Interviewer: The target is an SbsA Ig-like domain-containing protein from bacteria.

Target sequence: MKKTHAITLAASLGVALAYGAGNEITVGNMPPSVVKTVPACGDTEVDPDLKEITVTFSKDMMTEKMWSVCQISSEHYPKRRKDLFYRDGRTFVFPVILKPGKTYVMWFNRAQYNSFRDTGNRPAVPYQLVFKTKDK

Starting nanobody, numbered sequentially along the chain: QVKLQESGGGLVQPGESLTLSCAVSVRISSDDDVGWYRQAPGKQREMVASITEGGGTTYLDSVKGRFTVSRDNTKNTVKLQMNSLKPEDTAIYYCNADLLHGGDWMSYWGQGTQVTVSS

Computed backbone of the complex, before any changes:
Amino acid sequence: MKKTHAITLAASLGVALAYGAGNEITVGNMPPSVVKTVPACGDTEVDPDLKEITVTFSKDMMTEKMWSVCQISSEHYPKRRKDLFYRDGRTFVFPVILKPGKTYVMWFNRAQYNSFRDTGNRPAVPYQLVFKTKDK
Amino acid sequence: QVKLQESGGGLVQPGESLTLSCAVSVRISSDDDVGWYRQAPGKQREMVASITEGGGTTYLDSVKGRFTVSRDNTKNTVKLQMNSLKPEDTAIYYCNADLLHGGDWMSYWGQGTQVTVSS
């Protein structure tokens, strides 16, 4: 008979939670990860006319107003063109205005800013996206 | 650090009214989205009432005509007037602000306030 450990979930939105899983680790009880971005991380030939950045997670996410998109500096953070949203249960969209010949760096979650969360309120593993646009 | 603090929840009878208030620790600009969401046990969180840029309001269909959202930018507060409360309005009510703070686009949530309408 499996022994289930009690999980203390201190649920305030925007607060990191300590997890105690049951006896087994499963896809369902582990945090979400980024599995794909457009543009791809490390791409140095991104079209400066790209209208949106997308981030796809490994699991269904809390989609309604649940995000933390952090800069390293204002110089390398893209200008937002329109409201942020999820296109589907796993794909977050950041509409952008990019400039040519620029390197951009964005974090999707950080340790203290972690509102990308699955439907079980687990914060996504922080992910850094780095890319550069082509010269025009 | 941005902080949202809800108040005004409680236990009421059907047909009664409550006013929820949300104090926001930073100034809210007209470009920011603010609003109220709720989550009942076993259900997904849903938008109840929202104020978007330009002052436009949007309501969940089941509360339209009974609930009114407003904000006071001089007091940095967002309010939800809830009239004609029903048992199905029982939920934890959360304040949300989607705003630019410190150069980052962030969604901030309060801790929630319980509203219970007896059946």
């Amino acid at each position: 008979m499996k022994k289930t450990h009690a999980i203390t979930l201190a649920a305030s939105l925007g607060v990191a939670l300590a997890y105690g899983a049951g006896n087994e680790i499963t896809v369902g009880n582990m945090p979400p990860s980024v599995v794909k971005t457009v543009p791809a991380c490390g791409d140095t030939e991104v079209d400066p006319d790209l209208k949106e950045i997308t981030v796809t997670f490994s699991k269904d996410m809390m989609t309604e107003k649940m995000w933390s998109v952090c800069q390293i500096s204002s110089e390398h953070y893209p200008k937002r063109r329109k409201d942020l949203f999820y296109r589907d249960g796993r794909t977050f969209v950041f509409p952008v205005i990019l400039k040519p010949g620029k390197t951009y760096v964005m974090w999707f979650n950080r340790a203290q800013y972690n509102s990308f969360r699955d439907t079980g309120n687990r914060p996504a593993v922080p992910y850094q996206l780095v890319f550069k646009t082509k010269d025009k | 650090q941005v902080k949202l603090q809800e108040s005004g929840g409680g236990l009421v009878q059907p047909g009664e009214s409550l006013t929820l208030s949300c104090a926001v620790s930073v100034r809210i600009s007209s470009d920011d989205d603010v609003g109220w969401y709720r989550q009942a046990p076993g259900k997904q969180r849903e938008m109840v009432a929202s104020i978007t840029e330009g002052g436009g309001t949007t309501y969940l269909d089941s509360v339209k005509g009974r609930f009114t959202v407003s904000r006071d930018n001089t007091k940095n507060t967002v309010k939800l007037q809830m009239n004609s409360l029903k048992p199905e309005d029982t939920a934890i009510y959360y304040c949300n602000a989607d705003l630019l703070h410190g150069g980052d686009w962030m969604s901030y949530w309060g801790q929630g306030t319980q509203v219970t309408v007896s059946s």

Designer: All structures and changes in binding here are computed predictions, unconfirmed by measurement.

Interviewer: Give a verdict on Gly103Phe in the nanobody's CDR3: tighter, looser or the same?

Designer: Looser, by prediction. An aromatic ring replaces a flexible glycine, but neither version docks convincingly, so no contact explains the drop. The starting sequence remains the working design.

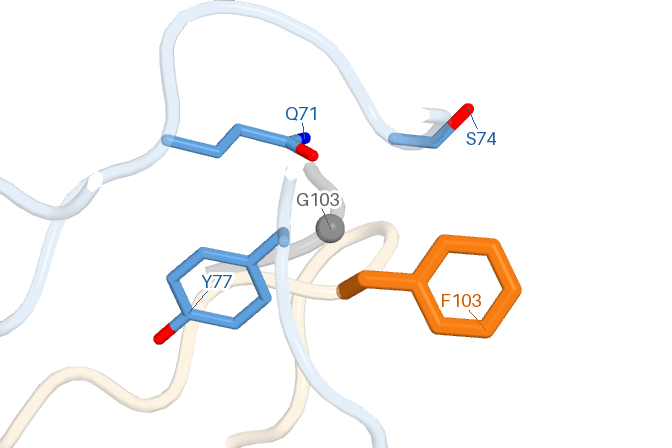
Gly103Phe beside target Gln71, Ser74 and Tyr77, with the old side chain gray, the new one orange and target residues blue. Only one of the repeated predictions is pictured each time, with dashes for its possible hydrogen bonds; the description keeps to bonds found in a majority of the models.

Interviewer: Does Gly103Pro with Asp104Gln bind more or less avidly than the working design?

Designer: Less avidly, in the model. Proline stiffens CDR3 and glutamine removes a negative charge, yet the binding position stays uncertain. Neither is kept.

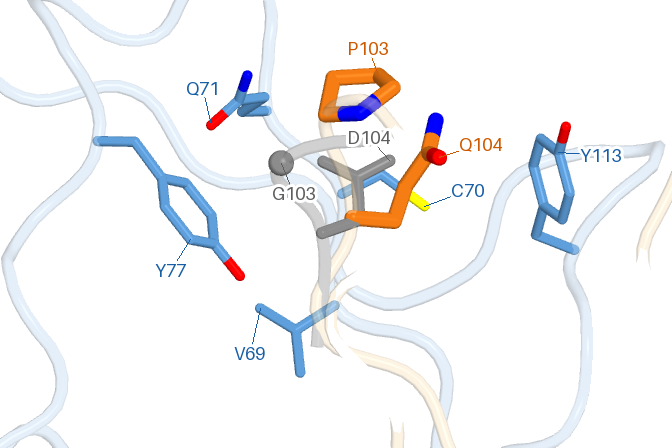
Asp104Gln and Gly103Pro with target Val69, Cys70, Gln71, Tyr77 and Tyr113.

Interviewer: How do Asn96Trp, Asp104Leu, Trp105Tyr and Met106Lys look together?

Designer: Poor; predicted binding deteriorates. They add greasy bulk and positive charge to CDR3 without producing a dependable interface, so I can't single out a cause.

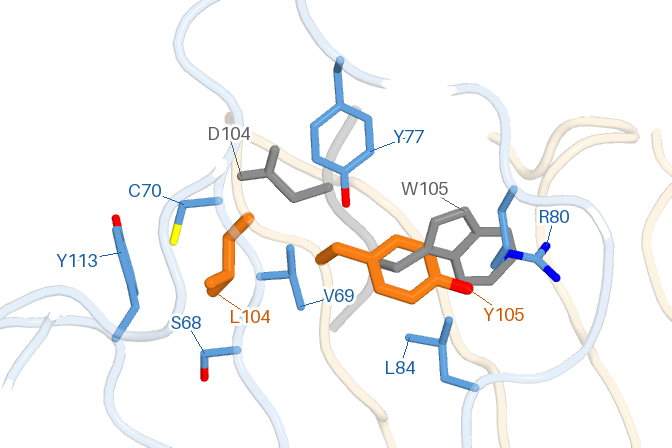
Trp105Tyr and Asp104Leu near target Ser68, Val69, Cys70, Tyr77 and Arg80.

Interviewer: Do Thr52Tyr in CDR2, plus Gly102Phe, Asp104Pro and Trp105Leu, bring stronger binding?

Designer: No, computed binding weakens. Two new aromatic rings and a more rigid loop still leave the nanobody without a clear place on the target.

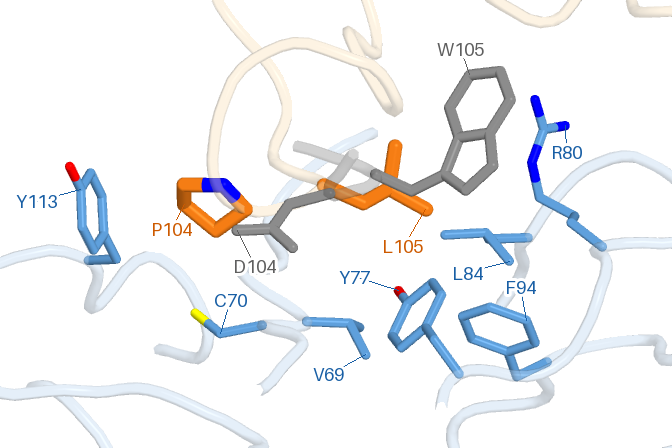
Trp105Leu and Asp104Pro near target Val69, Cys70, Tyr77, Arg80 and Phe94.

Interviewer: Is Asp104Glu worth synthesizing if I want tighter binding?

Designer: No, it is predicted to bind worse. The acid keeps its charge and gains one carbon of reach, but there are no trustworthy contacts to compare.

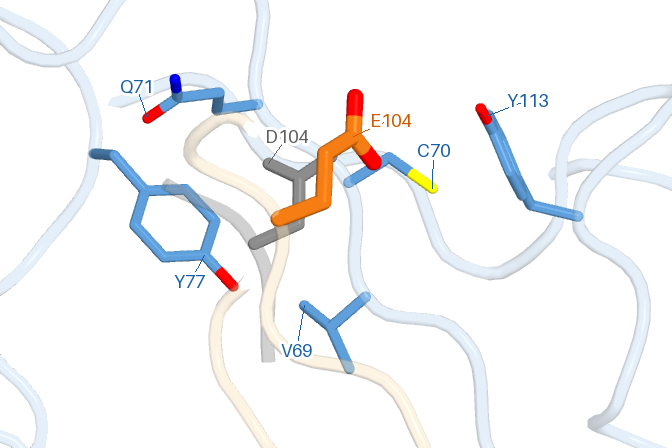
Asp104Glu with target Val69, Cys70, Gln71, Tyr77 and Tyr113.

Interviewer: Estimate whether Gly103Glu with Ser107Thr improves, impairs or maintains binding.

Designer: It likely impairs it, going by the model. CDR3 gains another acid and a branched side chain, and docking remains unresolved. We keep the starting sequence.

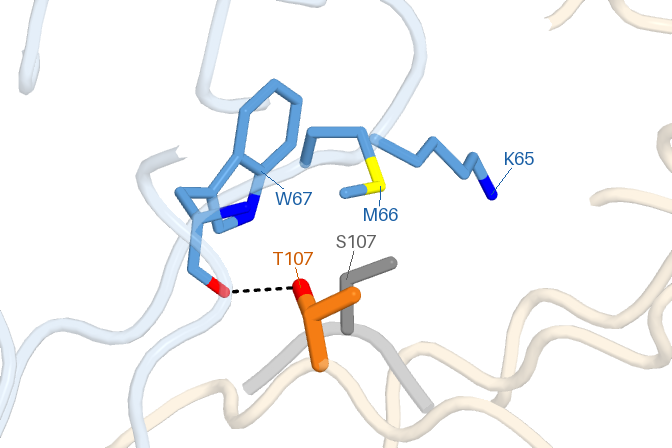
Ser107Thr with target Lys65, Met66 and Trp67.

Interviewer: What is the verdict on His101Arg, Asp104Asn, Trp105Pro and Met106His?

Designer: Predicted binding is looser. The loop becomes more positive and trades its tryptophan for proline, again with no settled interface to explain the result.

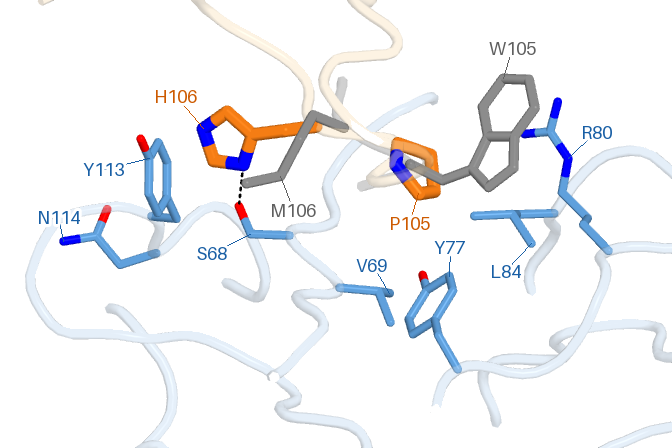
Trp105Pro and Met106His near target Ser68, Val69, Tyr77, Arg80 and Tyr113.

Interviewer: Does Met106Ser bind more or less avidly?

Designer: Far more avidly, the prediction says. A defined pose appears, with the binder's Ser106 resting against Ser68 in a target strand. Next door, the binder's Trp105 pairs its backbone with target Val69 and packs against target Tyr77, Arg80 and Phe94. I infer that methionine is too large to let CDR3 lie this close to the strand. This mutant becomes the working design.

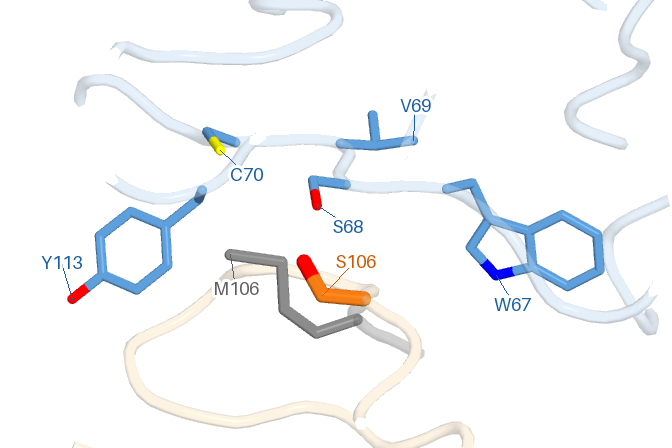
Met106Ser with target Trp67, Ser68, Val69, Cys70 and Tyr113.

Interviewer: How does Trp105Leu look on that background?

Designer: Very poor; predicted binding falls sharply. Tryptophan hydrogen-bonds through its backbone to target Val69 and Tyr77, and spreads against Tyr77, Arg80 and Phe94. With the smaller leucine, the pose is no longer reliable. This particular design seems to depend on that broad packing, so Trp105 stays.

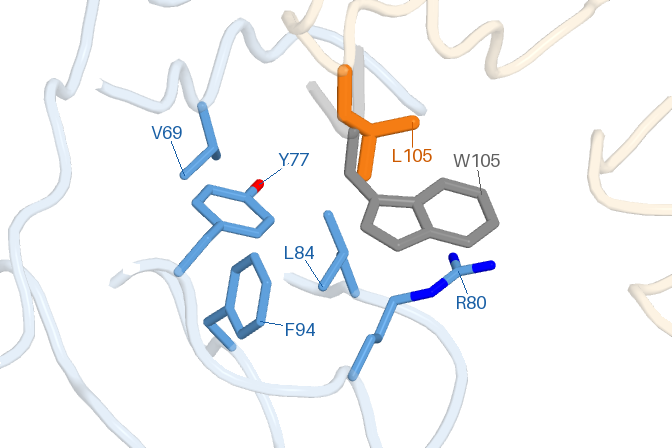
Trp105Leu with target Val69, Tyr77, Arg80, Leu84 and Phe94.

Interviewer: Do Gly102Asn and Asp104Asn bring stronger binding?

Designer: Yes, stronger binding is predicted. Gly102's backbone hydrogen bond to target Gln71 disappears, and Asn102 only grazes target Gln71 and Tyr113. Asn104 keeps the aspartate's packing on target Cys70 and its hydrogen bond to the Gln71 backbone, but loses contact with Val69.

The contacts don't explain the gain. A neutral amide may be easier to bury here than an acid, though neither mutation is isolated. Both enter the working design.

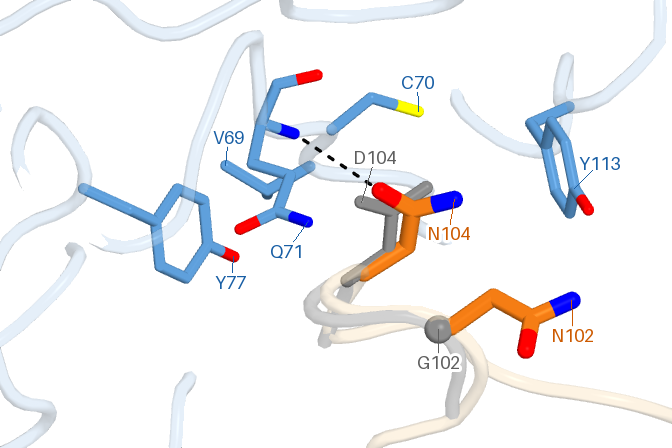
Asp104Asn and Gly102Asn with target Val69, Cys70, Gln71, Tyr77 and Tyr113.

Interviewer: Is a mutant with Asp33Arg in CDR1, plus Asp98Glu, Asn102Met and Trp105Leu, worth synthesizing?

Designer: Yes, likely so, since predicted binding improves. Asp33 pairs with target Lys65 but sits near the like-charged Asp83. Arg33 reverses that, bridging to Asp83 while lying near Lys65 and Arg80. The longer Glu98 switches its salt bridge from target Lys65 to Arg80, keeping a hydrogen bond to Trp67 but losing the packing there. Met102 merely brushes target Gln71, and Leu105 retains only the backbone pairing with target Val69.

Elsewhere, the binder's Arg45 gains a salt bridge to target Glu64, and Gly103 pairs backbones with target Gln71. The binder loses Asn104's bond to Gln71, Tyr37's packing on Glu64 and Ser107's packing on Lys65.

Interviewer: So leucine at 105 depends on its context?

Designer: Apparently. The rearranged contacts may compensate for the missing tryptophan, but no single mutation can take the credit. All four join the working design.

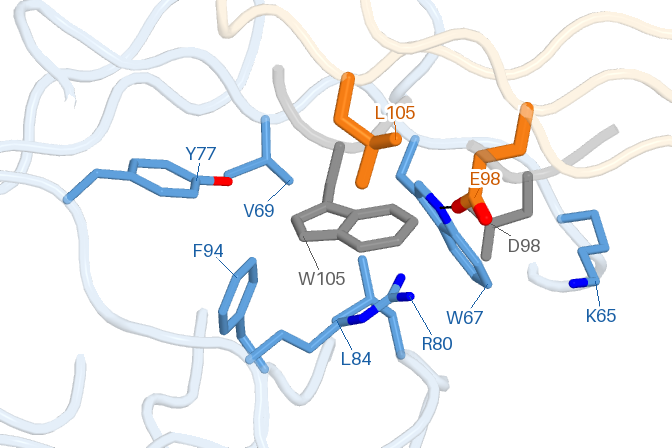
Trp105Leu and Asp98Glu with target Lys65, Trp67, Val69, Tyr77, Arg80 and Phe94.

Interviewer: Estimate the effect of Arg33Asp, Glu53Arg, Asn104Pro and Ser106His.

Designer: The model says they greatly impair binding, and the pose dissolves. In the working design, Arg33 pairs with target Asp83, and Glu53 in CDR2 with target Arg80; both charges are now reversed. Proline replaces an asparagine lying against target Cys70 and Tyr113. Histidine replaces a serine that now hydrogen-bonds to target Ser68 and Ser115. Any of these could contribute, and none is kept.

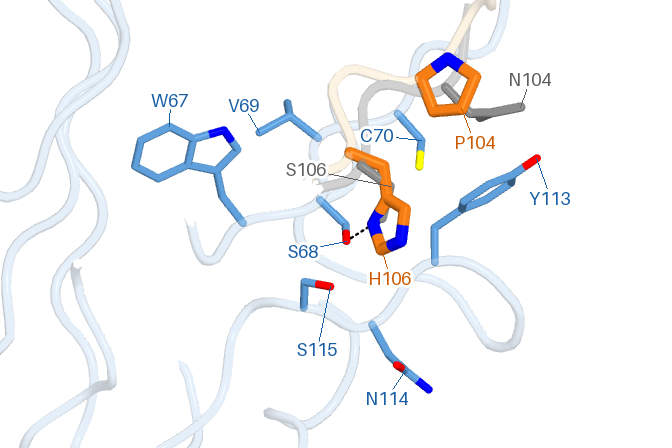
Ser106His and Asn104Pro near target Trp67, Ser68, Cys70, Tyr113 and Ser115.

Interviewer: Your verdict on Asn96Tyr, Asn104Met, Leu105Ala and Ser106Tyr?

Designer: Much looser, as computed, with no credible docking left. Larger residues replace Asn96 against target Lys65, Asn104 against Cys70 and Tyr113, and Ser106 against Ser68. Alanine could in principle keep Leu105's backbone bond, so I suspect crowding, particularly at 106, though the effects can't be separated.

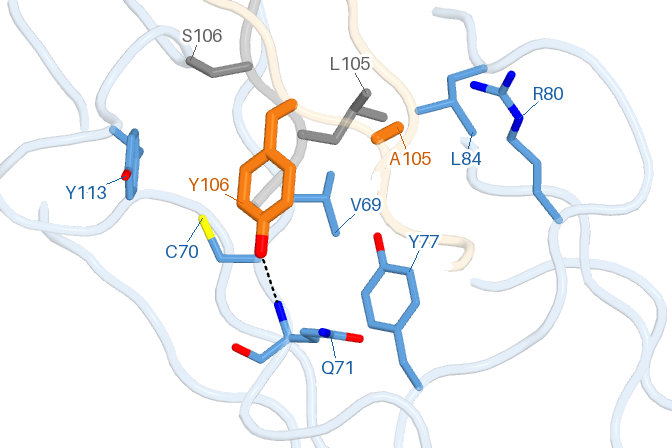
Ser106Tyr and Leu105Ala near target Val69, Cys70, Tyr77, Arg80 and Tyr113.

Interviewer: Does a mutant with Glu53Arg, Asn96Phe, Gly103Tyr and Ser106Tyr bind more or less avidly?

Designer: Far less avidly, by prediction, and its placement becomes uncertain. Arginine replaces the acidic partner of target Arg80. Aromatic rings arrive where Asn96 meets target Lys65, where Gly103 pairs with target Gln71, and where Ser106 bonds to target Ser68 and Ser115. Repulsion and crowding are both plausible.

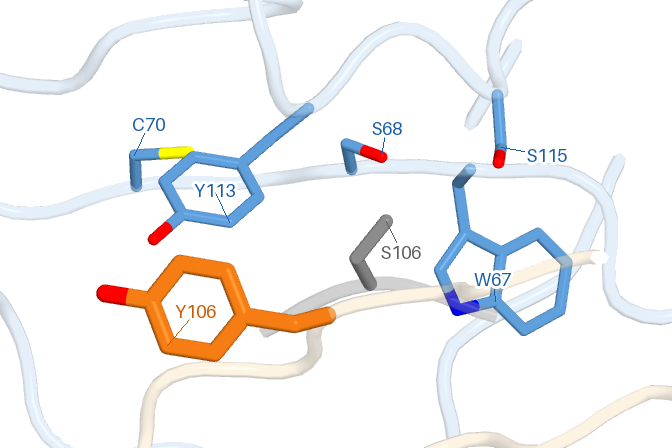
Ser106Tyr with target Trp67, Ser68, Cys70, Tyr113 and Ser115.

Interviewer: How do Asn104Val, Leu105Thr, Ser106Val and Ser107Asn look?

Designer: Very poor; computed binding drops steeply, although a pose survives. Val104 adds packing on target Ser68, and Thr105 adds a hydrogen bond to target Tyr77. But Val106, lacking a hydroxyl, touches Ser68 without bonding to it or to Ser115. Ser107's hydrogen bonds to target Lys65, Trp67 and Ser115 give way to Asn107 simply leaning on Lys65. The binder's Arg45 and Trp109 also lose their bonds to target Glu64.

The new contacts seem unable to replace the network around the two serines, so the working design stands.

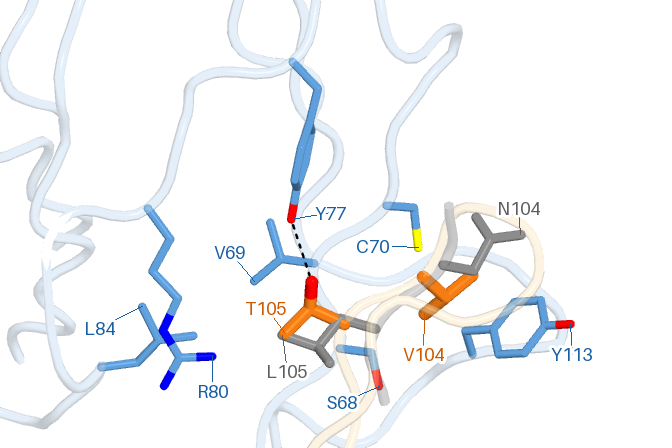
Leu105Thr and Asn104Val near target Ser68, Val69, Cys70, Tyr77 and Tyr113.

Interviewer: Does Ser106Asn alone bring stronger binding?

Designer: No, predicted binding weakens greatly. Serine's hydrogen bonds to target Ser68 and Ser115 are lost along with any reliable pose. Asparagine can also hydrogen-bond, so polarity alone appears insufficient: the spot probably needs serine's small size and short reach. That fits every larger residue tried there.

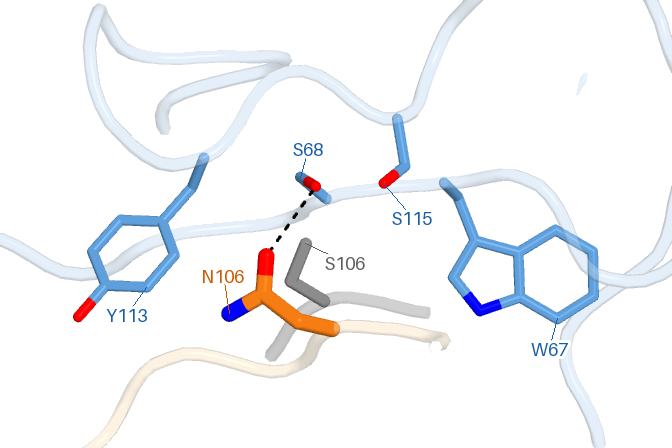
Ser106Asn with target Trp67, Ser68, Tyr113 and Ser115.

Interviewer: Is Arg33Asp with Glu98Asp, Met102Phe and Asn104Pro worth synthesizing?

Designer: No, it is expected to bind much worse, and it fails to dock clearly despite keeping Ser106. Asp33 cannot form arginine's bridge to target Asp83, and the shorter Asp98 may not reach target Arg80. Met102 has little contact to lose, while Pro104 may distort the loop beside target Cys70. Both aspartates occur in an earlier design that docks, so the combination probably matters.

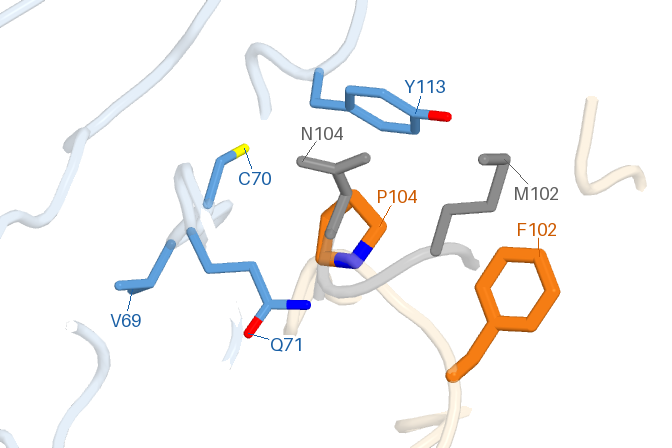
Asn104Pro and Met102Phe with target Val69, Cys70, Gln71 and Tyr113.

Interviewer: Estimate the effect of Arg33Val, Leu105Ile, Ser107Arg and Tyr108Val.

Designer: They likely impair binding, in the model. Val33 gives up the bridge to target Asp83 and finds no lasting partner. Ile105 keeps the Val69 backbone pairing and adds packing on target Arg80, Leu84 and Phe94. Arg107 lies along target Lys65, Met66 and Trp67 and keeps the Trp67 backbone pairing, but loses serine's other hydrogen bonds. Position 108 stays peripheral.

The binder's Glu53 also loses its bridge to target Arg80, and Gly103 its pairing with Gln71, while Asn96 and Asn104 gain bonds to the target backbone. The polar losses may outweigh the gains, and these mutations are dropped.

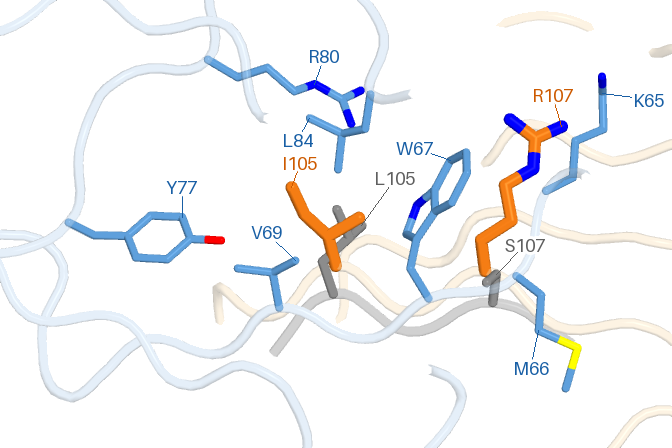
Ser107Arg and Leu105Ile near target Lys65, Met66, Trp67, Val69, Arg80 and Leu84.

Interviewer: Which design comes out best overall?

Designer: The one carrying Asp33Arg, Asp98Glu, Gly102Met, Asp104Asn, Trp105Leu and Met106Ser. Its predicted binding is far better than the start's, with moderate confidence in the interface.

Final sequence: QVKLQESGGGLVQPGESLTLSCAVSVRISSDDRVGWYRQAPGKQREMVASITEGGGTTYLDSVKGRFTVSRDNTKNTVKLQMNSLKPEDTAIYYCNAELLHMGNLSSYWGQGTQVTVSS

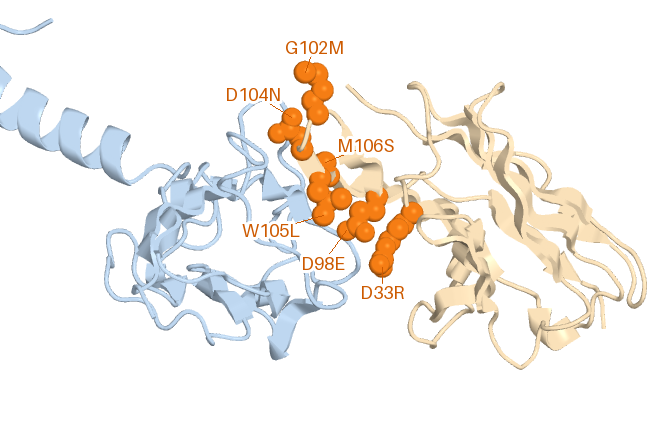
The final complex, with the target pale blue, the binder pale orange and side chains that differ from the start as orange spheres.

Interviewer: What does this target want from a binder?

Designer: The predictions favor a CDR3 lying along the target strand from Trp67 to Cys70, with binder positions 107, 105 and 103 pairing backbones with target Trp67, Val69 and Gln71. Serine at 106 has the clearest support. Serine also seems to suit 107, as does a neutral asparagine at 104. Position 105 takes tryptophan or, with suitable accompanying mutations, leucine, while 102 makes little contact.

Around that strand, the favored design matches charges: binder Glu53 and Glu98 with target Arg80, Arg33 with target Asp83, and framework Arg45 with target Glu64. The binder's Tyr37, Asn96 and Trp109 pack against the target's Glu64 to Met66 loop.

Above all, the predictions argue against anything larger than serine at 106. On evidence mostly from combined mutations, they also disfavor bulky residues at 96 and 103, proline at 104, a positive charge at 53, and trading the serines' hydrogen bonds for extra packing.